# Designing a minibinder against UPF0102 protein GXX38_01340

The target, bacterial UPF0102 protein GXX38_01340: MSKNFFGRYGESLAEGFLKQKGYKIVDRNYRCKYGEIDLIAYDKKCLVFIEVKTRSSLAFSYPSEAITGLKKRKIIQTSLNYIKEKGLKDVNCRFDVISIVSSPQQLPGNELIELIKGAFDSTSCGYYL

The starting binder, 63 residues long: MSEVEKIKKAFREDLEFFMRENGLEENPEGLAILNDIKKATTLQDLGKIKAAMMSFFKRNYKQ

Here is the predicted structure of the unmutated complex.
Amino acid sequence: MSKNFFGRYGESLAEGFLKQKGYKIVDRNYRCKYGEIDLIAYDKKCLVFIEVKTRSSLAFSYPSEAITGLKKRKIIQTSLNYIKEKGLKDVNCRFDVISIVSSPQQLPGNELIELIKGAFDSTSCGYYL
Amino acid sequence: MSEVEKIKKAFREDLEFFMRENGLEENPEGLAILNDIKKATTLQDLGKIKAAMMSFFKRNYKQ
């Protein structure tokens, strides 16, 4: 359980943002024994696994530190399970992060949203996709 | 569904989840916020509710 108290709202914002960027959402909240993935989408031919992070303040720097090596490994393992479960072969994959800053002063819908394409890859954790 | 109604649904689900995860199902402040969500009709209403939810989460998050 992370500090993402706005899980549903954050995902809704992320989905809208991704659709505006041309992504096609194919799954939400995918879980298996290895972990979970917030959003799964296609960016053209690329299958993208997306982590959504919501912060309540701009008091700290960007969330590069927010995804530990253990968390990255869990996301990668879960993505491999997804690929196997769906019978997908020879797919190009990518791991994206959406960072949302939601403060009390911002009206709903005016949150700052950043998409970090390829925030990490499977080779950084010893996996080859 | 209108933008206001979509946000109300998301806020309600997030607050209910938080309250269940932290044993706060009968918490008077949480229940009052749920009622405010139910009554909300404008983005301005939801702005005040968002602020109240953020404060409630911060005070009641168990470490």

The site comprises the target's N-terminal stretch through Tyr9, Ser56 on a strand, and the largely looped segment from Ser102 to Glu111. The binder meets it with helices 1 and 3. However plausible they look, all structures and binding effects here are predictions, not measurements.

Each round tests one swap against the working design, the best so far.

## Helix 3 and a binder loop

Problem: What happens on changing Met54 to Phe in helix 3?

Solution: The variant outperforms the start in silico and becomes the working design. Phe keeps Met's contacts with target Phe6, Ser56, Ser103 and Pro104 and also reaches target Leu58. The broad ring probably fills this space more fully.

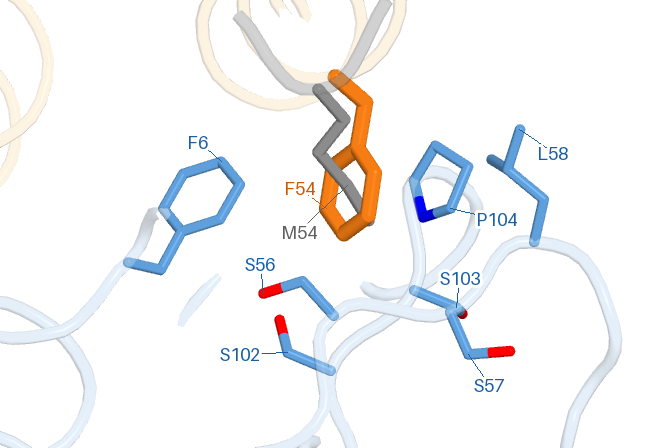
Met54 to Phe near target Phe6, Ser56, Leu58 and Pro104, with the old side chain gray, the new one orange and target residues blue. These views use one predicted model apiece and draw its polar contacts as dashes; the discussion ignores those that don't recur across predictions.

Problem: One turn away, what does Lys50 to Tyr do?

Solution: It underperforms badly in silico, with no reliable pose. Lys50 hydrogen-bonds to target Ser102 and the backbone of Ser103 and Gln106, and forms a salt bridge with Glu111. A rigid, neutral ring is unlikely to replace that network, so Lys stays.

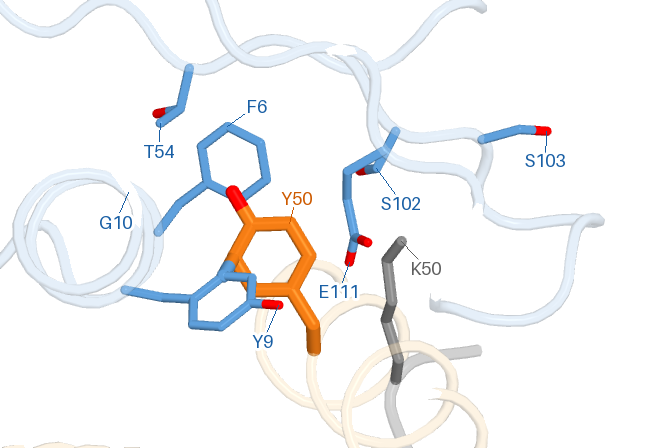
Lys50 to Tyr near target Ser102, Ser103 and Glu111.

Problem: How does Glu25 to Lys, in a binder loop, fare?

Solution: It performs about the same in silico and is not adopted. Neither residue makes steady contact with the target, which may explain why reversing the charge matters little.

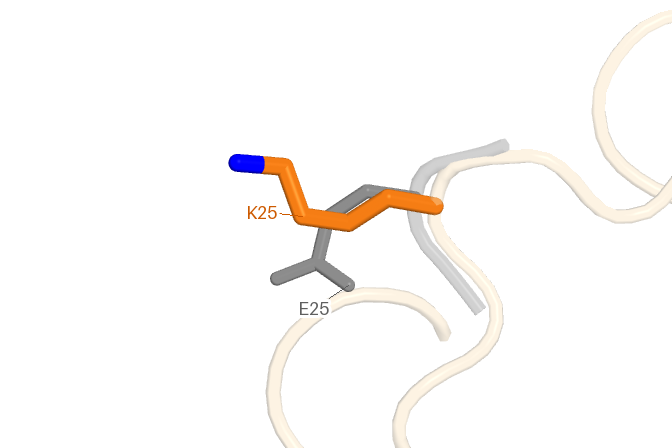
Glu25 to Lys, with no target residue close enough to draw.

Problem: What follows from Leu43 to Lys in helix 3?

Solution: This swap outperforms the working design in silico and is carried forward. Leu only grazes target Leu107 and Pro108, whereas Lys hydrogen-bonds to the Pro108 backbone. A long side chain with an amine tip seems to suit this edge.

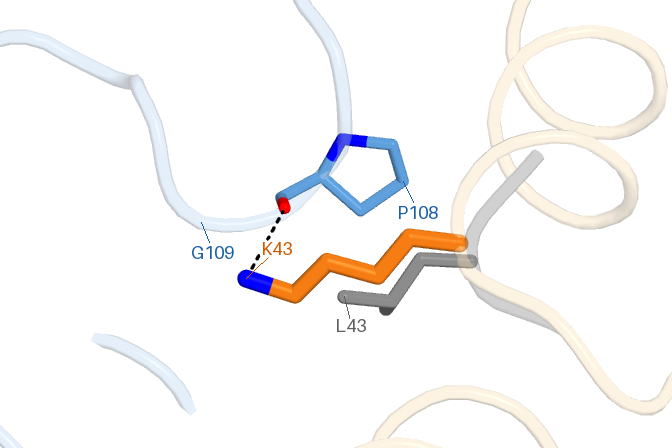
Leu43 to Lys beside target Pro108 and Gly109.

## Around target Phe5 through Tyr9

Problem: What is the effect of Phe57 to Arg in helix 3?

Solution: In silico, Arg underperforms by a wide margin and is dropped. Phe57 lies against target Phe5 and Phe6, but Arg reaches only Phe5. Binder Tyr61 loses Phe5, while Met53 gains it. A flexible, charged side chain appears a poor partner for this aromatic pair.

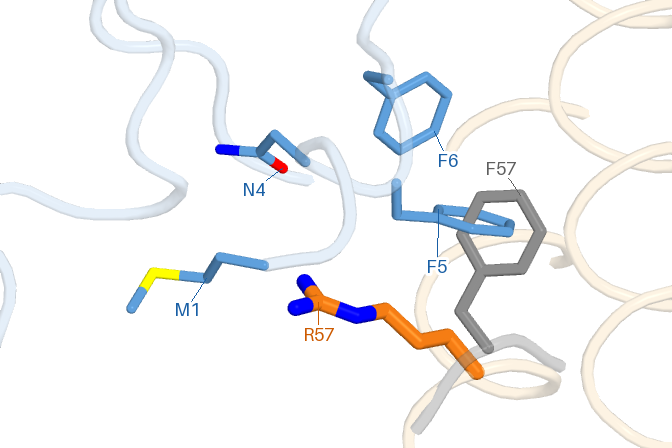
Phe57 to Arg near target Phe5 and Phe6.

Problem: In helix 1, what comes of Phe11 to Thr?

Solution: Thr severely underperforms in silico and yields no dependable pose. Phe11, which stays, nestles among target Phe6, Tyr9 and Pro108. A small polar side chain probably cannot span those three rings.

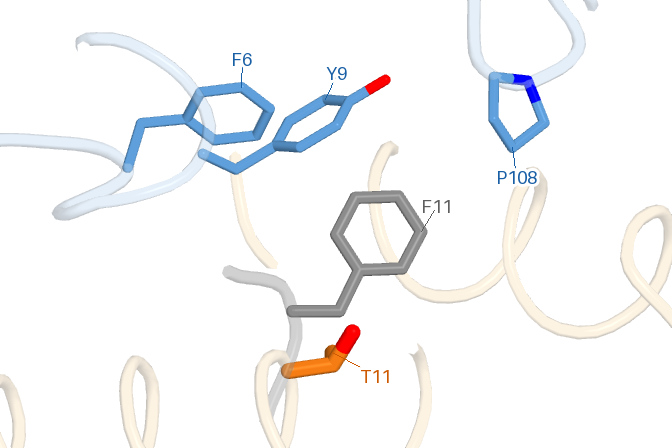
Phe11 to Thr near target Phe6, Tyr9 and Pro108.

Problem: How does Phe57 to Val compare?

Solution: It underperforms heavily in silico and is discarded. Like Arg, Val keeps target Phe5 but loses Phe6. Binder Asp14, Leu15 and Met53 gain contact with Phe5, while Glu13, Lys50 and Tyr61 lose packing against target Arg8, Phe6 and Phe5, respectively. Charge alone therefore seems not to explain the Arg result.

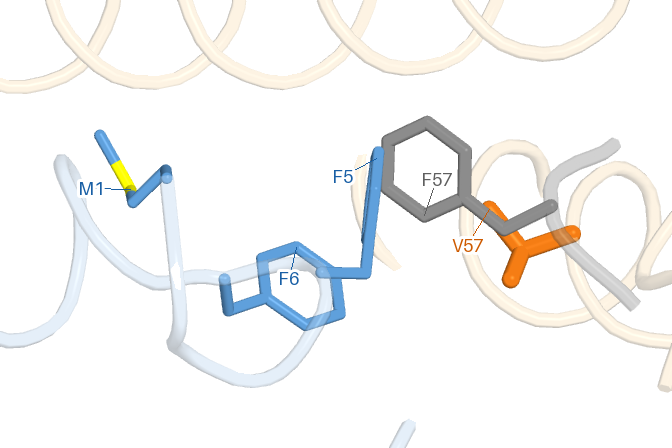
Phe57 to Val near target Phe5 and Phe6.

Problem: What does Asp14 to Glu do in helix 1?

Solution: The longer acid greatly underperforms in silico, so Asp remains. Asp14 hydrogen-bonds to the backbone of target Gly7, Arg8 and Tyr9. Glu keeps these bonds and adds one to Phe6, but binder Ala10 and Glu13 lose their hold on target Arg8, salt bridge included. The extra carbon may disturb the spacing, and new packing by binder Phe17 and Lys50 does not compensate.

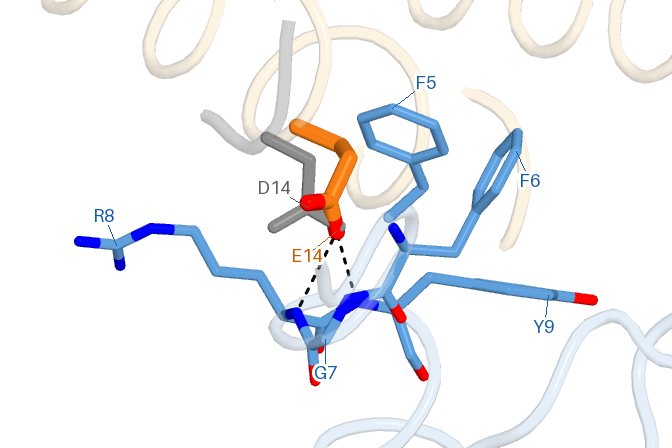
Asp14 to Glu beside target Phe6, Gly7, Arg8 and Tyr9.

Problem: What happens with Phe11 to Trp?

Solution: Trp underperforms sharply in silico and is set aside. It still touches target Phe6, Tyr9 and Pro108, and only binder Lys50's contact with Phe6 disappears. The contacts hardly explain so large a drop. Together with Thr, the result suggests a space closely fitted to Phe.

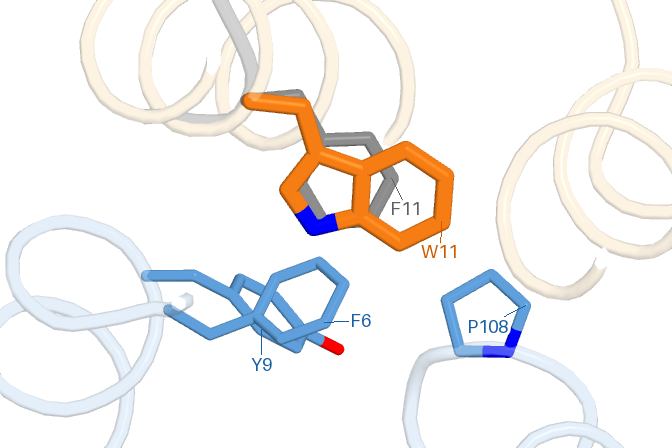
Phe11 to Trp near target Phe6, Tyr9 and Pro108.

Problem: How does Ala10 to Glu in helix 1 turn out?

Solution: The variant underperforms the working design by far in silico, and Ala is kept. Ala10 sits against target Arg8 and Tyr9. Glu finds no steady contact, the pose shifts, and binder Glu13 stops packing against Arg8. Despite the nearby positive charge, there is probably too little room for Glu.

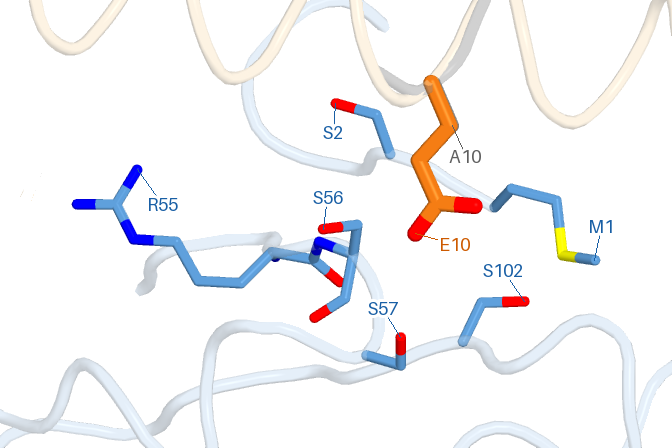
Ala10 to Glu near target Met1, Arg55 and Ser56, with the earlier binder overlaid on the variant's pose.

## Along helix 3

Problem: What is the result of Lys43 to Met?

Solution: Met underperforms in silico, so Lys stays. Packing against target Pro108 replaces the backbone hydrogen bond. New contacts from binder Phe54 to target Ser102 and binder Lys58 to target Leu58 do not offset the change. Lys now beats two hydrophobic residues here, suggesting that its amine matters.

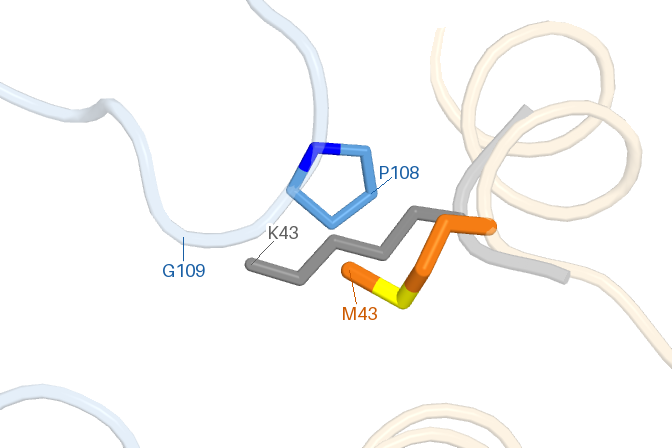
Lys43 to Met beside target Pro108 and Gly109.

Problem: What does reversing a charge with Lys58 to Glu do?

Solution: Glu outperforms Lys in silico and joins the working design. Lys rests against target Met1, which Glu only brushes, so the contacts do not explain the gain. An acid might better suit the target's positively charged N-terminal stretch, but no salt bridge appears.

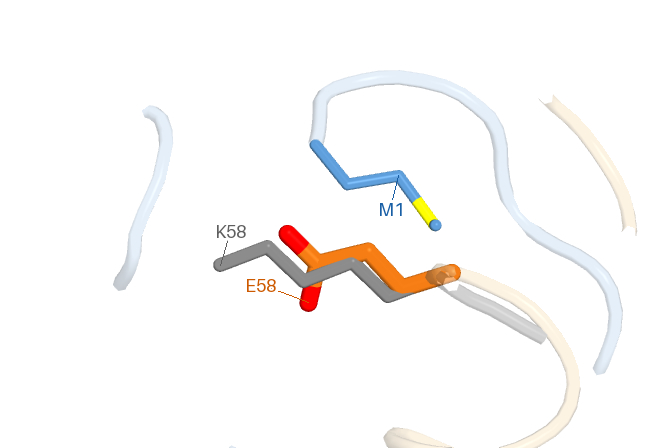
Lys58 to Glu near target Met1.

Problem: How does Phe54 to Gly fare?

Solution: It underperforms in silico, and Phe is retained. Gly loses target Ser56 and Ser103 and scarcely reaches Phe6 and Pro104. Binder Lys50 gains Pro104, but Ile7 and Phe11 lose target Pro108. As with Met to Phe, filling this space seems to help, and Gly may also loosen the helix.

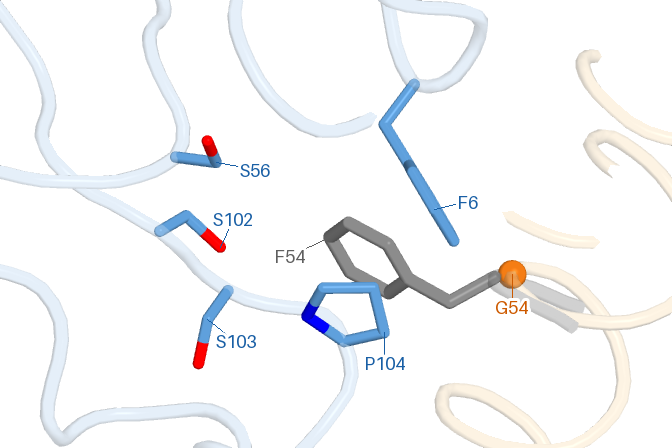
Phe54 to Gly near target Phe6, Ser56, Ser103 and Pro104.

## The target's N-terminal stretch

Problem: In helix 1, what follows from Phe18 to Leu?

Solution: Leu underperforms in silico and is not kept. Both residues pack against target Phe5, so no lost contact accounts for the result. Ring-to-ring packing may simply fit better.

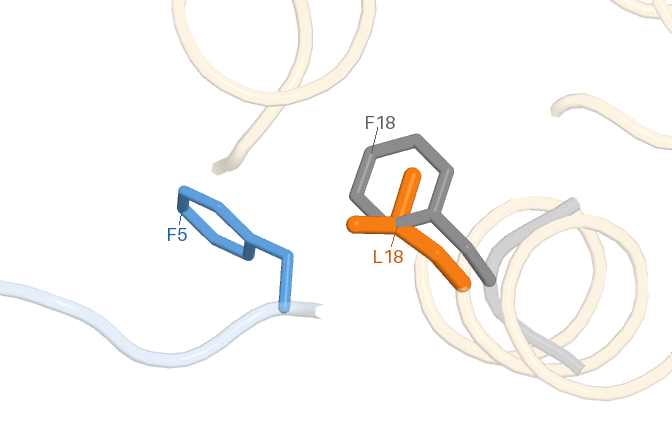
Phe18 to Leu beside target Phe5.

Problem: What comes of Asp14 to Trp?

Solution: In silico it underperforms drastically, no trustworthy pose emerges, and Asp stays. Trp has no carboxylate to accept hydrogen bonds from the backbone of target Gly7 through Tyr9. Since Glu also fares poorly, short length probably matters too.

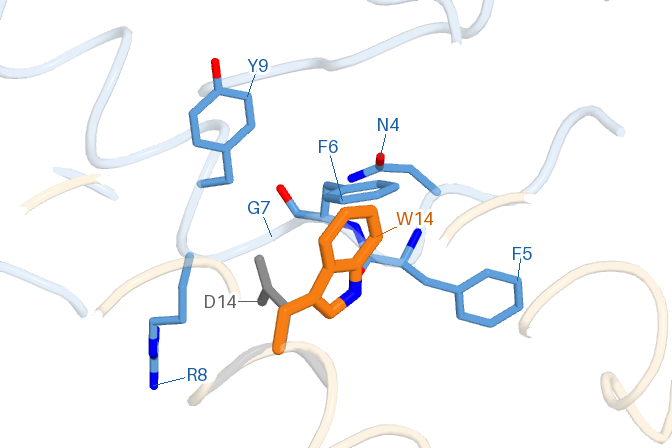
Asp14 to Trp near target Phe6 through Tyr9, with the variant overlaid on the earlier design's pose.

Problem: What is the effect of Phe57 to Leu?

Solution: The swap underperforms by a large margin in silico and is rejected. Leu holds target Phe5 but misses Phe6, although binder Phe54 gains target Leu58. All three replacements at position 57 lose Phe6, suggesting that Phe's value lies in bridging both rings.

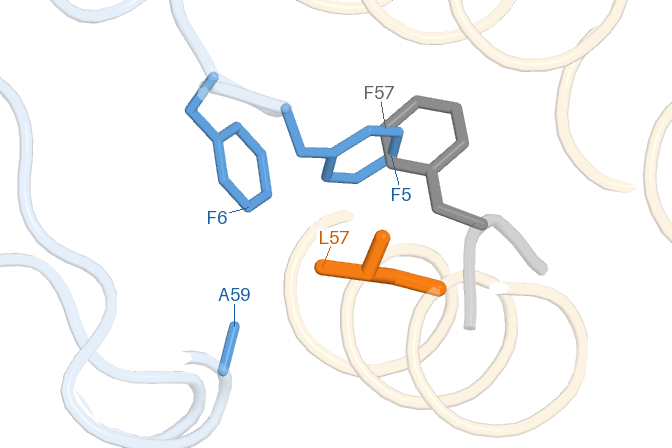
Phe57 to Leu near target Phe5, Phe6 and Ala59.

## What this target wants from a binder

The best design carries Leu43 to Lys, Met54 to Phe and Lys58 to Glu. It far outperforms the start in silico, and its interface is predicted with confidence.

Its sequence: MSEVEKIKKAFREDLEFFMRENGLEENPEGLAILNDIKKATTKQDLGKIKAAMFSFFERNYKQ

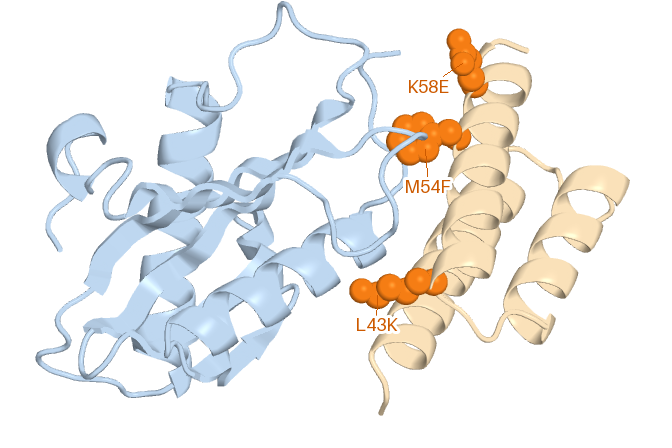
The final complex, with the target pale blue, the binder pale orange and side chains that differ from the start as orange spheres.

The predictions favor Phe at binder positions 11, 18, 54 and 57, packed around target Phe5, Phe6, Tyr9, Pro104 and Pro108. They also favor two polar anchors: a short Asp14 against the backbone of target Gly7 through Tyr9, and Lys50 reaching target Ser102, Ser103, Gln106 and Glu111. Binder position 10 appears to need a small residue such as Ala. Binder Ile7, Glu13, Met53 and Tyr61 also contact the target, but their preferences are untested.

At the binder's edges, the predictions prefer Lys43 and Glu58, although neither is among the final model's steady contacts. They argue against smaller or non-aromatic replacements for the four Phe residues, Trp at 11, anything longer at 10 or 14, and a ring in place of Lys50.